# Mutating a minibinder against MsrB

The target is peptide methionine sulfoxide reductase MsrB from *Methylibium petroleiphilum*.

Target sequence: MSSTDDKPRKVQKTEAEWRAQLDPMQFEVTRHGATERAFTGKYADHWQEGVYHCVGCNAPLFDSGTKFDAGCGWPSYFQPLRGEIIDRVVDRSHGMVRVEVRCQDCGAHLGHVFPDGPEPTGERYCINSASLGFEPRK

Starting binder sequence: EILRLRRARYPGPDSPGDILEVLQTLTLDRDPDTGEILAARAITLYRYVDDPDPRFRLGTDRPVRAWREDDRIVVELGGQRMRADRRNQ

The predicted pose of the binder on its target:
């Protein structure tokens, strides 16, 4: 039984409930940690002003003002809206140390954070578009 | 006229084997009489480092704002300012 999320979450649903809510790519990314292909995601080349939220639970995660073009083919942000809304999990898989990021409220897998980002934080939150929705400003 | 903005390698969001090599360039269209920048496009090319096919693929190609500051070309790319290499170095 592979359950890696034992934290209490504000939003809890069964796997069947998530599957009914999410399309197949959203489900595989957010619940099973799949990765979308580079340059294929809805938000990879998306620069409208607004707020990116968790696709599962609608928690606000990133402001468009923190989005930057890393050129890497996935949406990249240098800072979340609040530190507490992002759950950071040390990932030692594949003989590497990485920091996985999840939505704090529902546990959705988002991606990883890397120390190769721009000022002011030096961080790059590299996020799957399939984990995000978008609320335009105005 | 083609300038370089960035050449880099990035790990993808989840897979340690999904290292991308990225080349971003700036294509300028200038007035031949005045040298004024009339249009600019940012082009991102990519490849997976471990792919046996070494060719870069088109990632993005979009219009951008670019202008001259002193002796440099500056571009606004994804909400951030970058300087383009005017010399092919």
């Amino acid at each position: 039984m592979s359950s890696t999320d034992d934290k209490p979450r504000k939003v809890q649903k069964t796997e069947a409930e998530w599957r009914a809510q999410l399309d197949p790519m959203q489900f595989e990314v957010t619940r099973h940690g799949a990765t979308e292909r580079a340059f294929t995601g809805k938000y990879a080349d998306h620069w409208q002003e607004g707020v990116y939220h968790c696709v599962g639970c609608n928690a606000p995660l990133f402001d468009s003002g923190t989005k930057f073009d890393a050129g890497c083919g996935w949406p990249s942000y240098f800072q979340p809206l609040r530190g507490e809304i992002i759950d950071r999990v040390v990932d030692r898989s594949h003989g590497m140390v990485r920091v996985e990021v999840r939505c704090q409220d529902c546990g959705a897998h988002l991606g990883h954070v890397f120390p190769d980002g721009p000022e002011p934080t030096g961080e790059r939150y590299c996020i799957n578009s399939a984990s995000l929705g978008f609320e335009p400003r105005k | 006229e083609i300038l370089r903005l960035r050449r880099a390698r990035y790990p993808g969001p989840d897979s340690p084997g999904d290292i991308l090599e990225v080349l971003q360039t700036l294509t300028l269209d200038r007035d031949p009489d005045t040298g004024e920048i009339l249009a600019a496009r940012a082009i991102t090319l990519y490849r997976y480092v471990d792919d046996p096919d070494p060719r870069f693929r088109l990632g993005t190609d979009r219009p951008v704002r670019a202008w001259r500051e002193d002796d440099r070309i500056v571009v606004e790319l994804g909400g951030q300012r970058m300087r383009a290499d005017r010399r092919n170095q």

All structures and binding outcomes here are computational estimates, and none has been measured.

## P11L and T60D

The P11L/T60D mutant is predicted to bind worse than the starting design, which remains the parent. Binder Pro11 rests against target Phe114, and binder Thr60 against target Phe39 and Asp45. An aspartate at position 60 might repel Asp45, but the mutant cannot be placed reliably, so its contacts are unknown.

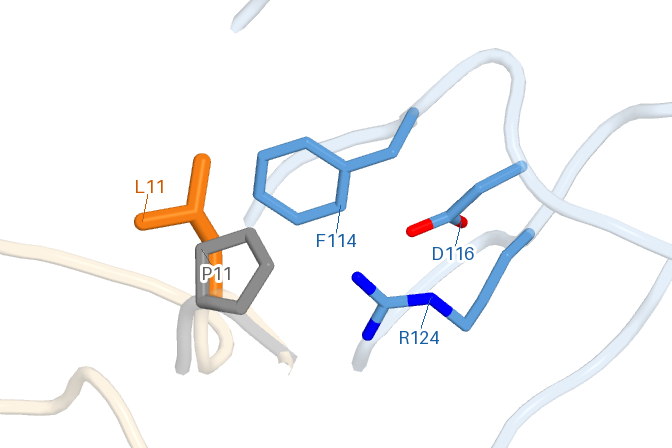
P11L near target Phe114, Asp116 and Arg124, with the old side chain gray, the new one orange and target residues blue. Throughout, dashed lines are the polar contacts of just the one model drawn; the description keeps to bonds found in a majority of the models.

## L20M and T44Q

With L20M and T44Q, predicted affinity decreases sharply. In the parent, Leu20 on strand 2 meets target Ala38, Cys72 and Trp74, while Thr44 on strand 3 meets target Phe39 and Gly71. Longer, more flexible side chains may fit poorly here, though there is no dependable model to show this.

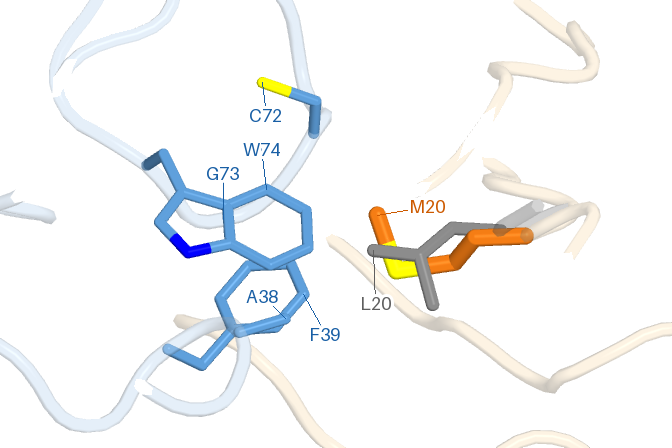
L20M beside target Ala38, Cys72 and Trp74.

## D14T and Q80L

The D14T/Q80L mutant comes out ahead in the prediction and becomes the parent. In the binder's loop, Thr14 keeps the hydrogen bond to target Thr35 but loses those to Arg98, His109 and Asn128. On strand 7, Leu80 retains contact with target Phe68 and adds Pro118, a nonpolar pair that plausibly suits leucine. Binder Leu77 and Gly79 also gain backbone hydrogen bonds with target Asp69 and Lys67, respectively. Either mutation could be responsible for the gain.

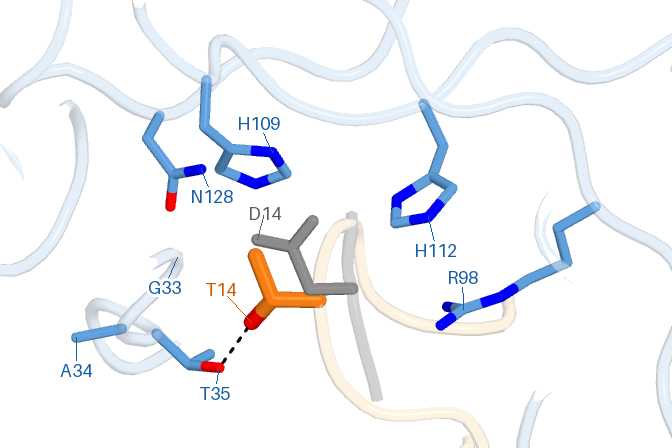
D14T among target Thr35, Arg98, His109 and Asn128.

## Y10L and G59I

Together, Y10L and G59I weaken the modelled interaction. On binder strand 1, Leu10 still touches target Ala70, Cys72 and Arg124, but lacks the hydroxyl that bonds tyrosine to the Ala70 backbone. Binder Arg6 also loses its hydrogen bond to target Asp69. These losses may outweigh the closer contact of binder Ile59 with target Phe39.

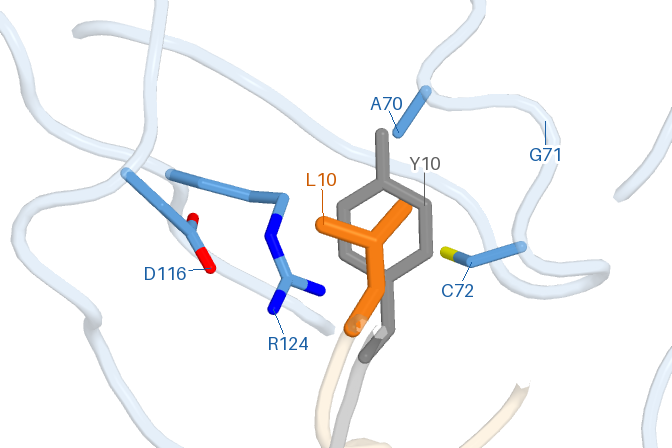
Y10L beside target Ala70, Cys72 and Arg124.

## Y46L and L77W

The Y46L/L77W mutant underperforms in silico. Binder Leu46 still meets target Phe39, and binder Trp77 trades a backbone pairing with target Asp69 for a side-chain hydrogen bond. Elsewhere, binder Tyr10 loses its bond to target Ala70. That loss, or the removal of an aromatic partner for Phe39, could contribute.

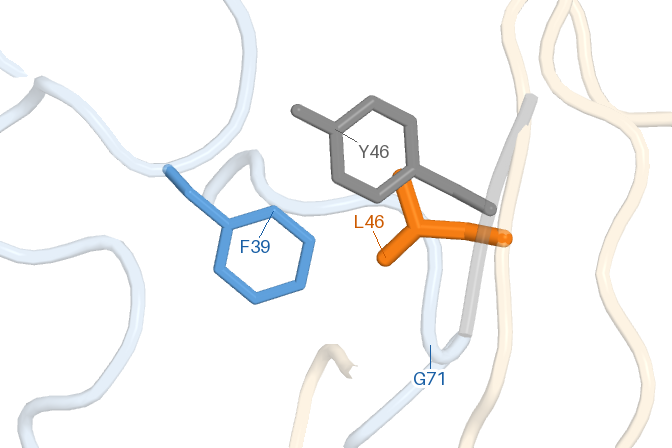
Y46L near target Phe39 and Gly71.

## G12S, P13I and L20D

Combining G12S, P13I and L20D leaves predicted affinity about the same, and the parent is retained. The binder shifts: its Ile13 leaves target Trp74 and Cys126, and its Asp20 has no lasting partner. Meanwhile, binder Ser12 reaches target Met96, and binder Pro16 moves onto target Trp74. The rearrangement may compensate for the lost packing.

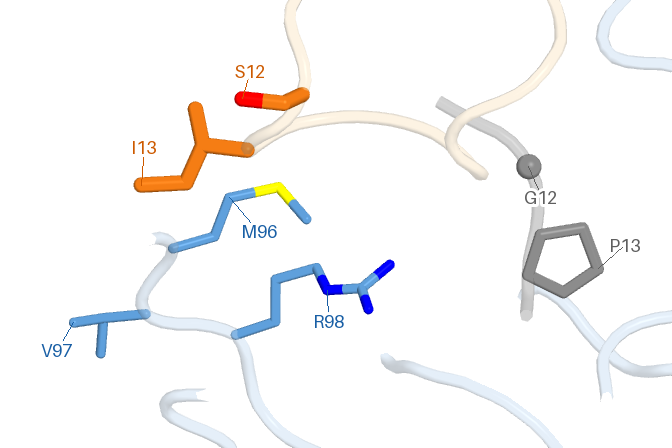
P13I and G12S near target Met96, Val97 and Arg98, with the old binder overlaid on the new pose.

## P16D and L77N

The P16D/L77N mutant comes out level in the prediction and is not kept. Binder Asp16 only grazes target His94, whereas proline lies against both His94 and Met96. On strand 6, Asn77 touches target Asp69 and hydrogen-bonds to its backbone, perhaps offsetting the looser loop contact.

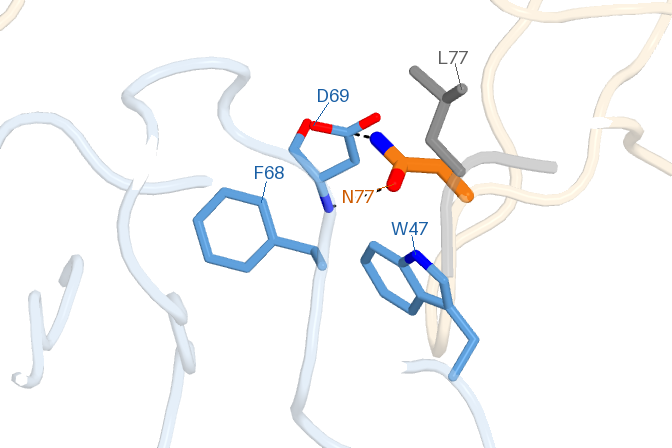
L77N beside target Trp47, Phe68 and Asp69.

## P16L and T44L

Predicted affinity decreases with P16L and T44L. Binder Leu16 keeps target His94 but loses Met96, while binder Leu44 touches target Phe39 and Gly71 as threonine does. On the adjacent strand, Val22 loses target Gly71 and Gln24 loses its hydrogen bond to target Asp69, so the bulkier residue 44 may be disturbing its neighbors.

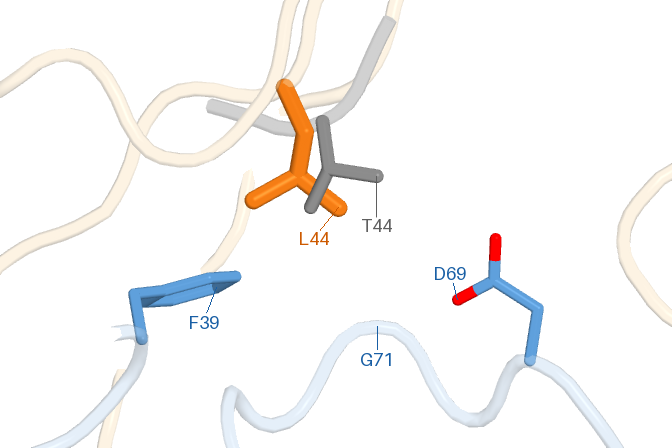
T44L near target Phe39, Asp69 and Gly71.

## R6N, Y10L and Y46L

The mutant carrying R6N, Y10L and Y46L is predicted to bind far worse. The parent's Arg6 and Tyr10 hydrogen-bond to the target backbone at Asp69 and Ala70, and its Tyr46 lies against target Phe39. No trustworthy arrangement emerges for the mutant, but asparagine has less reach than arginine, and leucine offers neither tyrosine's ring nor its hydroxyl.

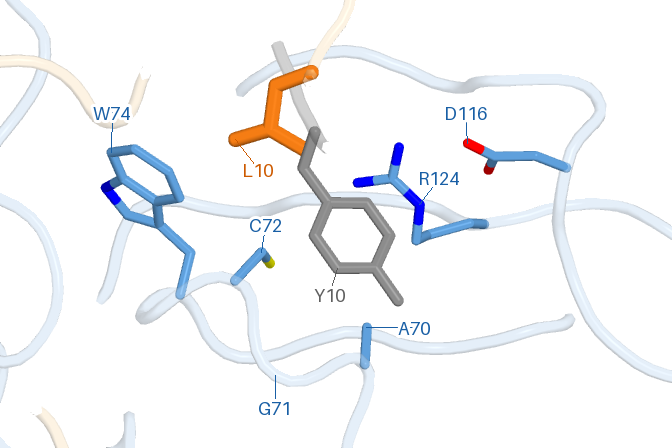
Y10L with target Ala70, Cys72, Trp74 and Arg124.

## G12S, G17Q and V22T

With G12S, G17Q and V22T, the modelled interaction gets slightly stronger, and all three are carried forward. Binder Val22 simply touches target Gly71, whereas the similarly sized threonine hydrogen-bonds to the Gly71 backbone and reaches target Phe39. In the binder's loop, Ser12 loses glycine's backbone bond to target Arg98, and neither it nor Gln17 makes a stable contact. V22T is thus a plausible source of the gain, although it is not tested alone.

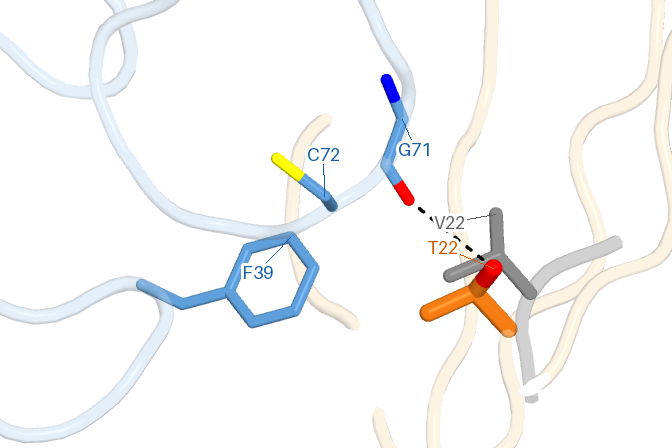
V22T beside target Phe39, Gly71 and Cys72.

## Y10A, P13I and L77R

The Y10A/P13I/L77R mutant comes out far behind in the prediction. Binder Ala10 loses tyrosine's contacts with target Ala70 and Cys72, and the binder's strand 2 gives up contacts with target Trp74, Gly71 and Asp69. Binder Ile13 adds packing against target Phe114 and Cys126, and binder Arg77 forms a salt bridge with Asp69, but these apparently cannot compensate.

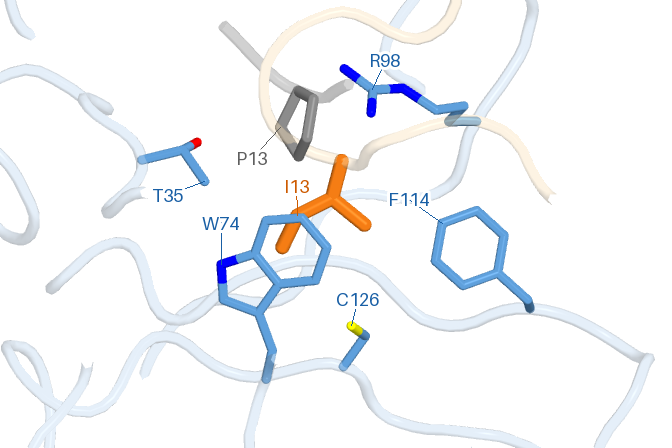
P13I among target Thr35, Trp74, Phe114 and Cys126.

## T14D and S15P

Introducing T14D and S15P makes little difference to predicted binding, so the parent stays. Binder Asp14 gains a salt bridge with target Arg98 and a hydrogen bond to His109, and the backbone of binder Pro15 bonds to target His94. However, the new carboxylate also lies near target Asp91, whose like charge may cancel some of the benefit.

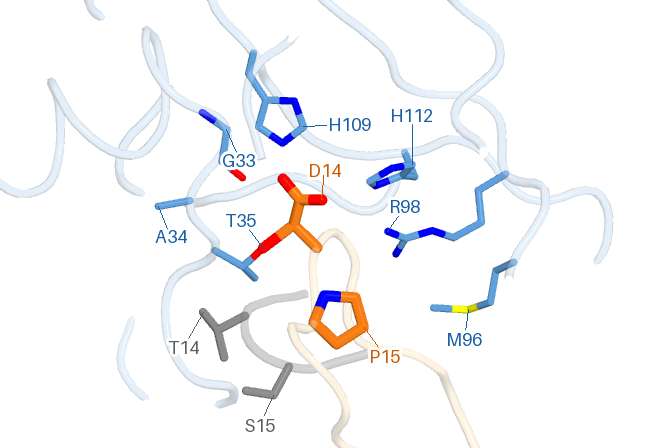
T14D and S15P near target Thr35, Arg98 and His109, with the old binder overlaid on the new pose.

## P11Y and Y46V

The P11Y/Y46V mutant probably underperforms in silico. Binder residue 11 moves from target Met96 to Phe114, and its backbone bonds to target Asp116 and Arg124. Binder Val46 still touches target Phe39, but the binder as a whole shifts. Its Leu20 loses target Trp74 and its Thr22 loses the bond to target Gly71, which may cost more than the new contacts supply.

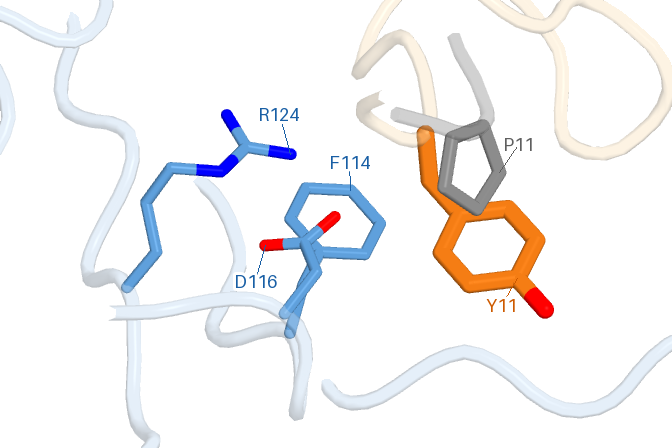
P11Y near target Phe114, Asp116 and Arg124, with the old binder overlaid on the new pose.

## P11Y and L28V

Pairing P11Y with L28V increases predicted affinity, and this mutant becomes the parent. Binder Tyr11 rests on target Met96 as proline does, and residue 28 has no steady partner before or after, so the mutated sites explain little. Nearby, binder Ser12 gains contact with target Trp74, and binder Pro13 gains backbone hydrogen bonding with target His112, suggesting that the loop settles differently. The contrast with the previous mutant casts suspicion on Y46V, although L28V may itself help.

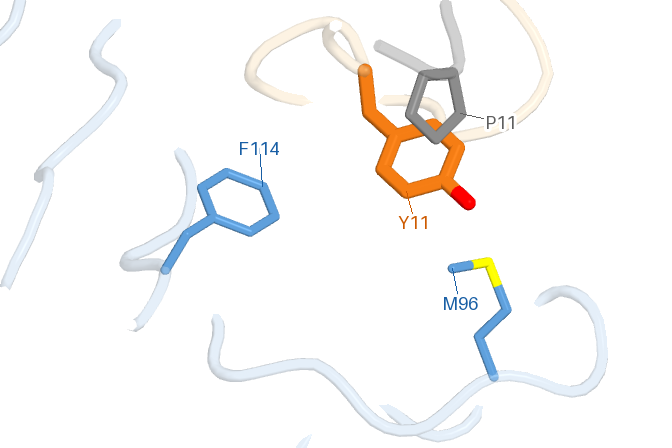
P11Y beside target Met96 and Phe114.

## P13V and P16T

The modelled interaction gets weaker with P13V and P16T. The parent's Pro13 nestles among target Trp74, Cys126, Ile127 and Asn128 and bonds to His112, whereas valine touches only target Arg37. Binder Thr16 keeps target Met96 and adds Gly95 but loses His94 and Arg98. The rigid prolines may help hold this loop in a complementary shape.

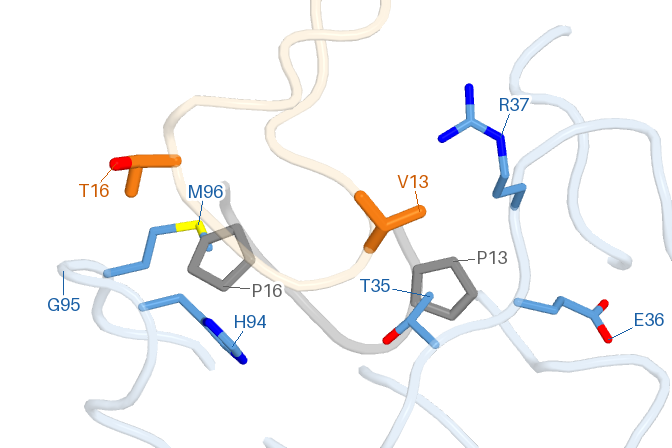
P13V and P16T near target Arg37, His94 and Met96, with the old binder overlaid on the new pose.

## S12V and L20W

The S12V/L20W mutant is predicted to bind much worse. Binder Val12 stays against target Trp74. Binder Trp20 hydrogen-bonds to the backbone of target Cys72 but loses leucine's contacts with Ala38 and Trp74. The binder shifts, and its Arg6 and Tyr10 both lose their bonds to target Ala70, suggesting that the indole is too large for this site.

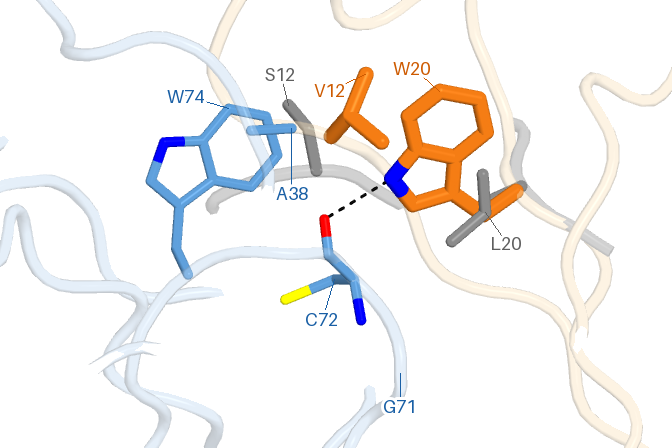
L20W and S12V near target Ala38, Cys72 and Trp74, with the old binder overlaid on the new pose.

## What MsrB wants from a binder

The best design is the P11Y/L28V mutant, which also inherits D14T, Q80L, G12S, G17Q and V22T. It is predicted to bind far better than the starting design, with a confidently modelled interface.

Final binder sequence: EILRLRRARYYSPTSPQDILETLQTLTVDRDPDTGEILAARAITLYRYVDDPDPRFRLGTDRPVRAWREDDRIVVELGGLRMRADRRNQ

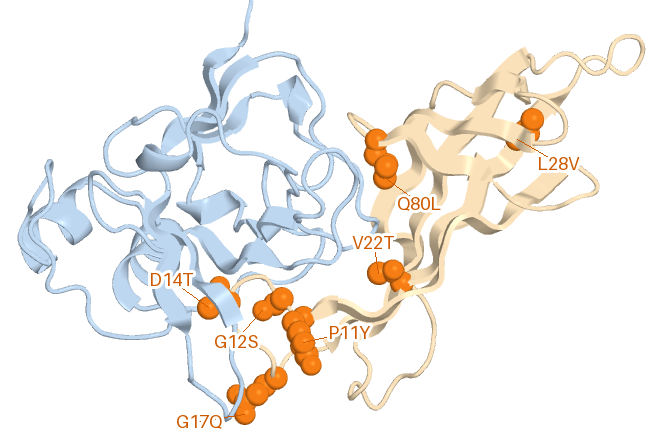
The whole final complex, with the target pale blue, the binder pale orange and side chains that differ from the start as orange spheres.

The predictions favor hydrogen bonding along the target loop from Lys67 to Gly71. The binder supplies it through the side chains of Arg6, Tyr10, Thr22 and Gln24 and the backbone of Leu77 and Gly79, while its positively charged Arg62 pairs with target Asp45 and Asp69.

Around these bonds, the models favor close packing by suitably sized groups. The binder sets Leu20 against target Ala38, Cys72 and Trp74, compact Thr44 and aromatic Tyr46 against target Phe39, and nonpolar Leu80 against target Phe68 and Pro118. Its loop places rigid Pro13 by target Trp74 and Cys126, small polar Thr14 by target His109, and Pro16 by target His94 and Met96, the last also met by binder Tyr11.

Because the mutations come in groups, lessons about single positions remain inferences, and one shifted mutant tolerates losing both Pro13 and Leu20. With that caution, the predictions favor keeping the binder's tyrosines at 10 and 46, avoiding larger side chains at 20 and 44, and not replacing Pro13 and Pro16 together.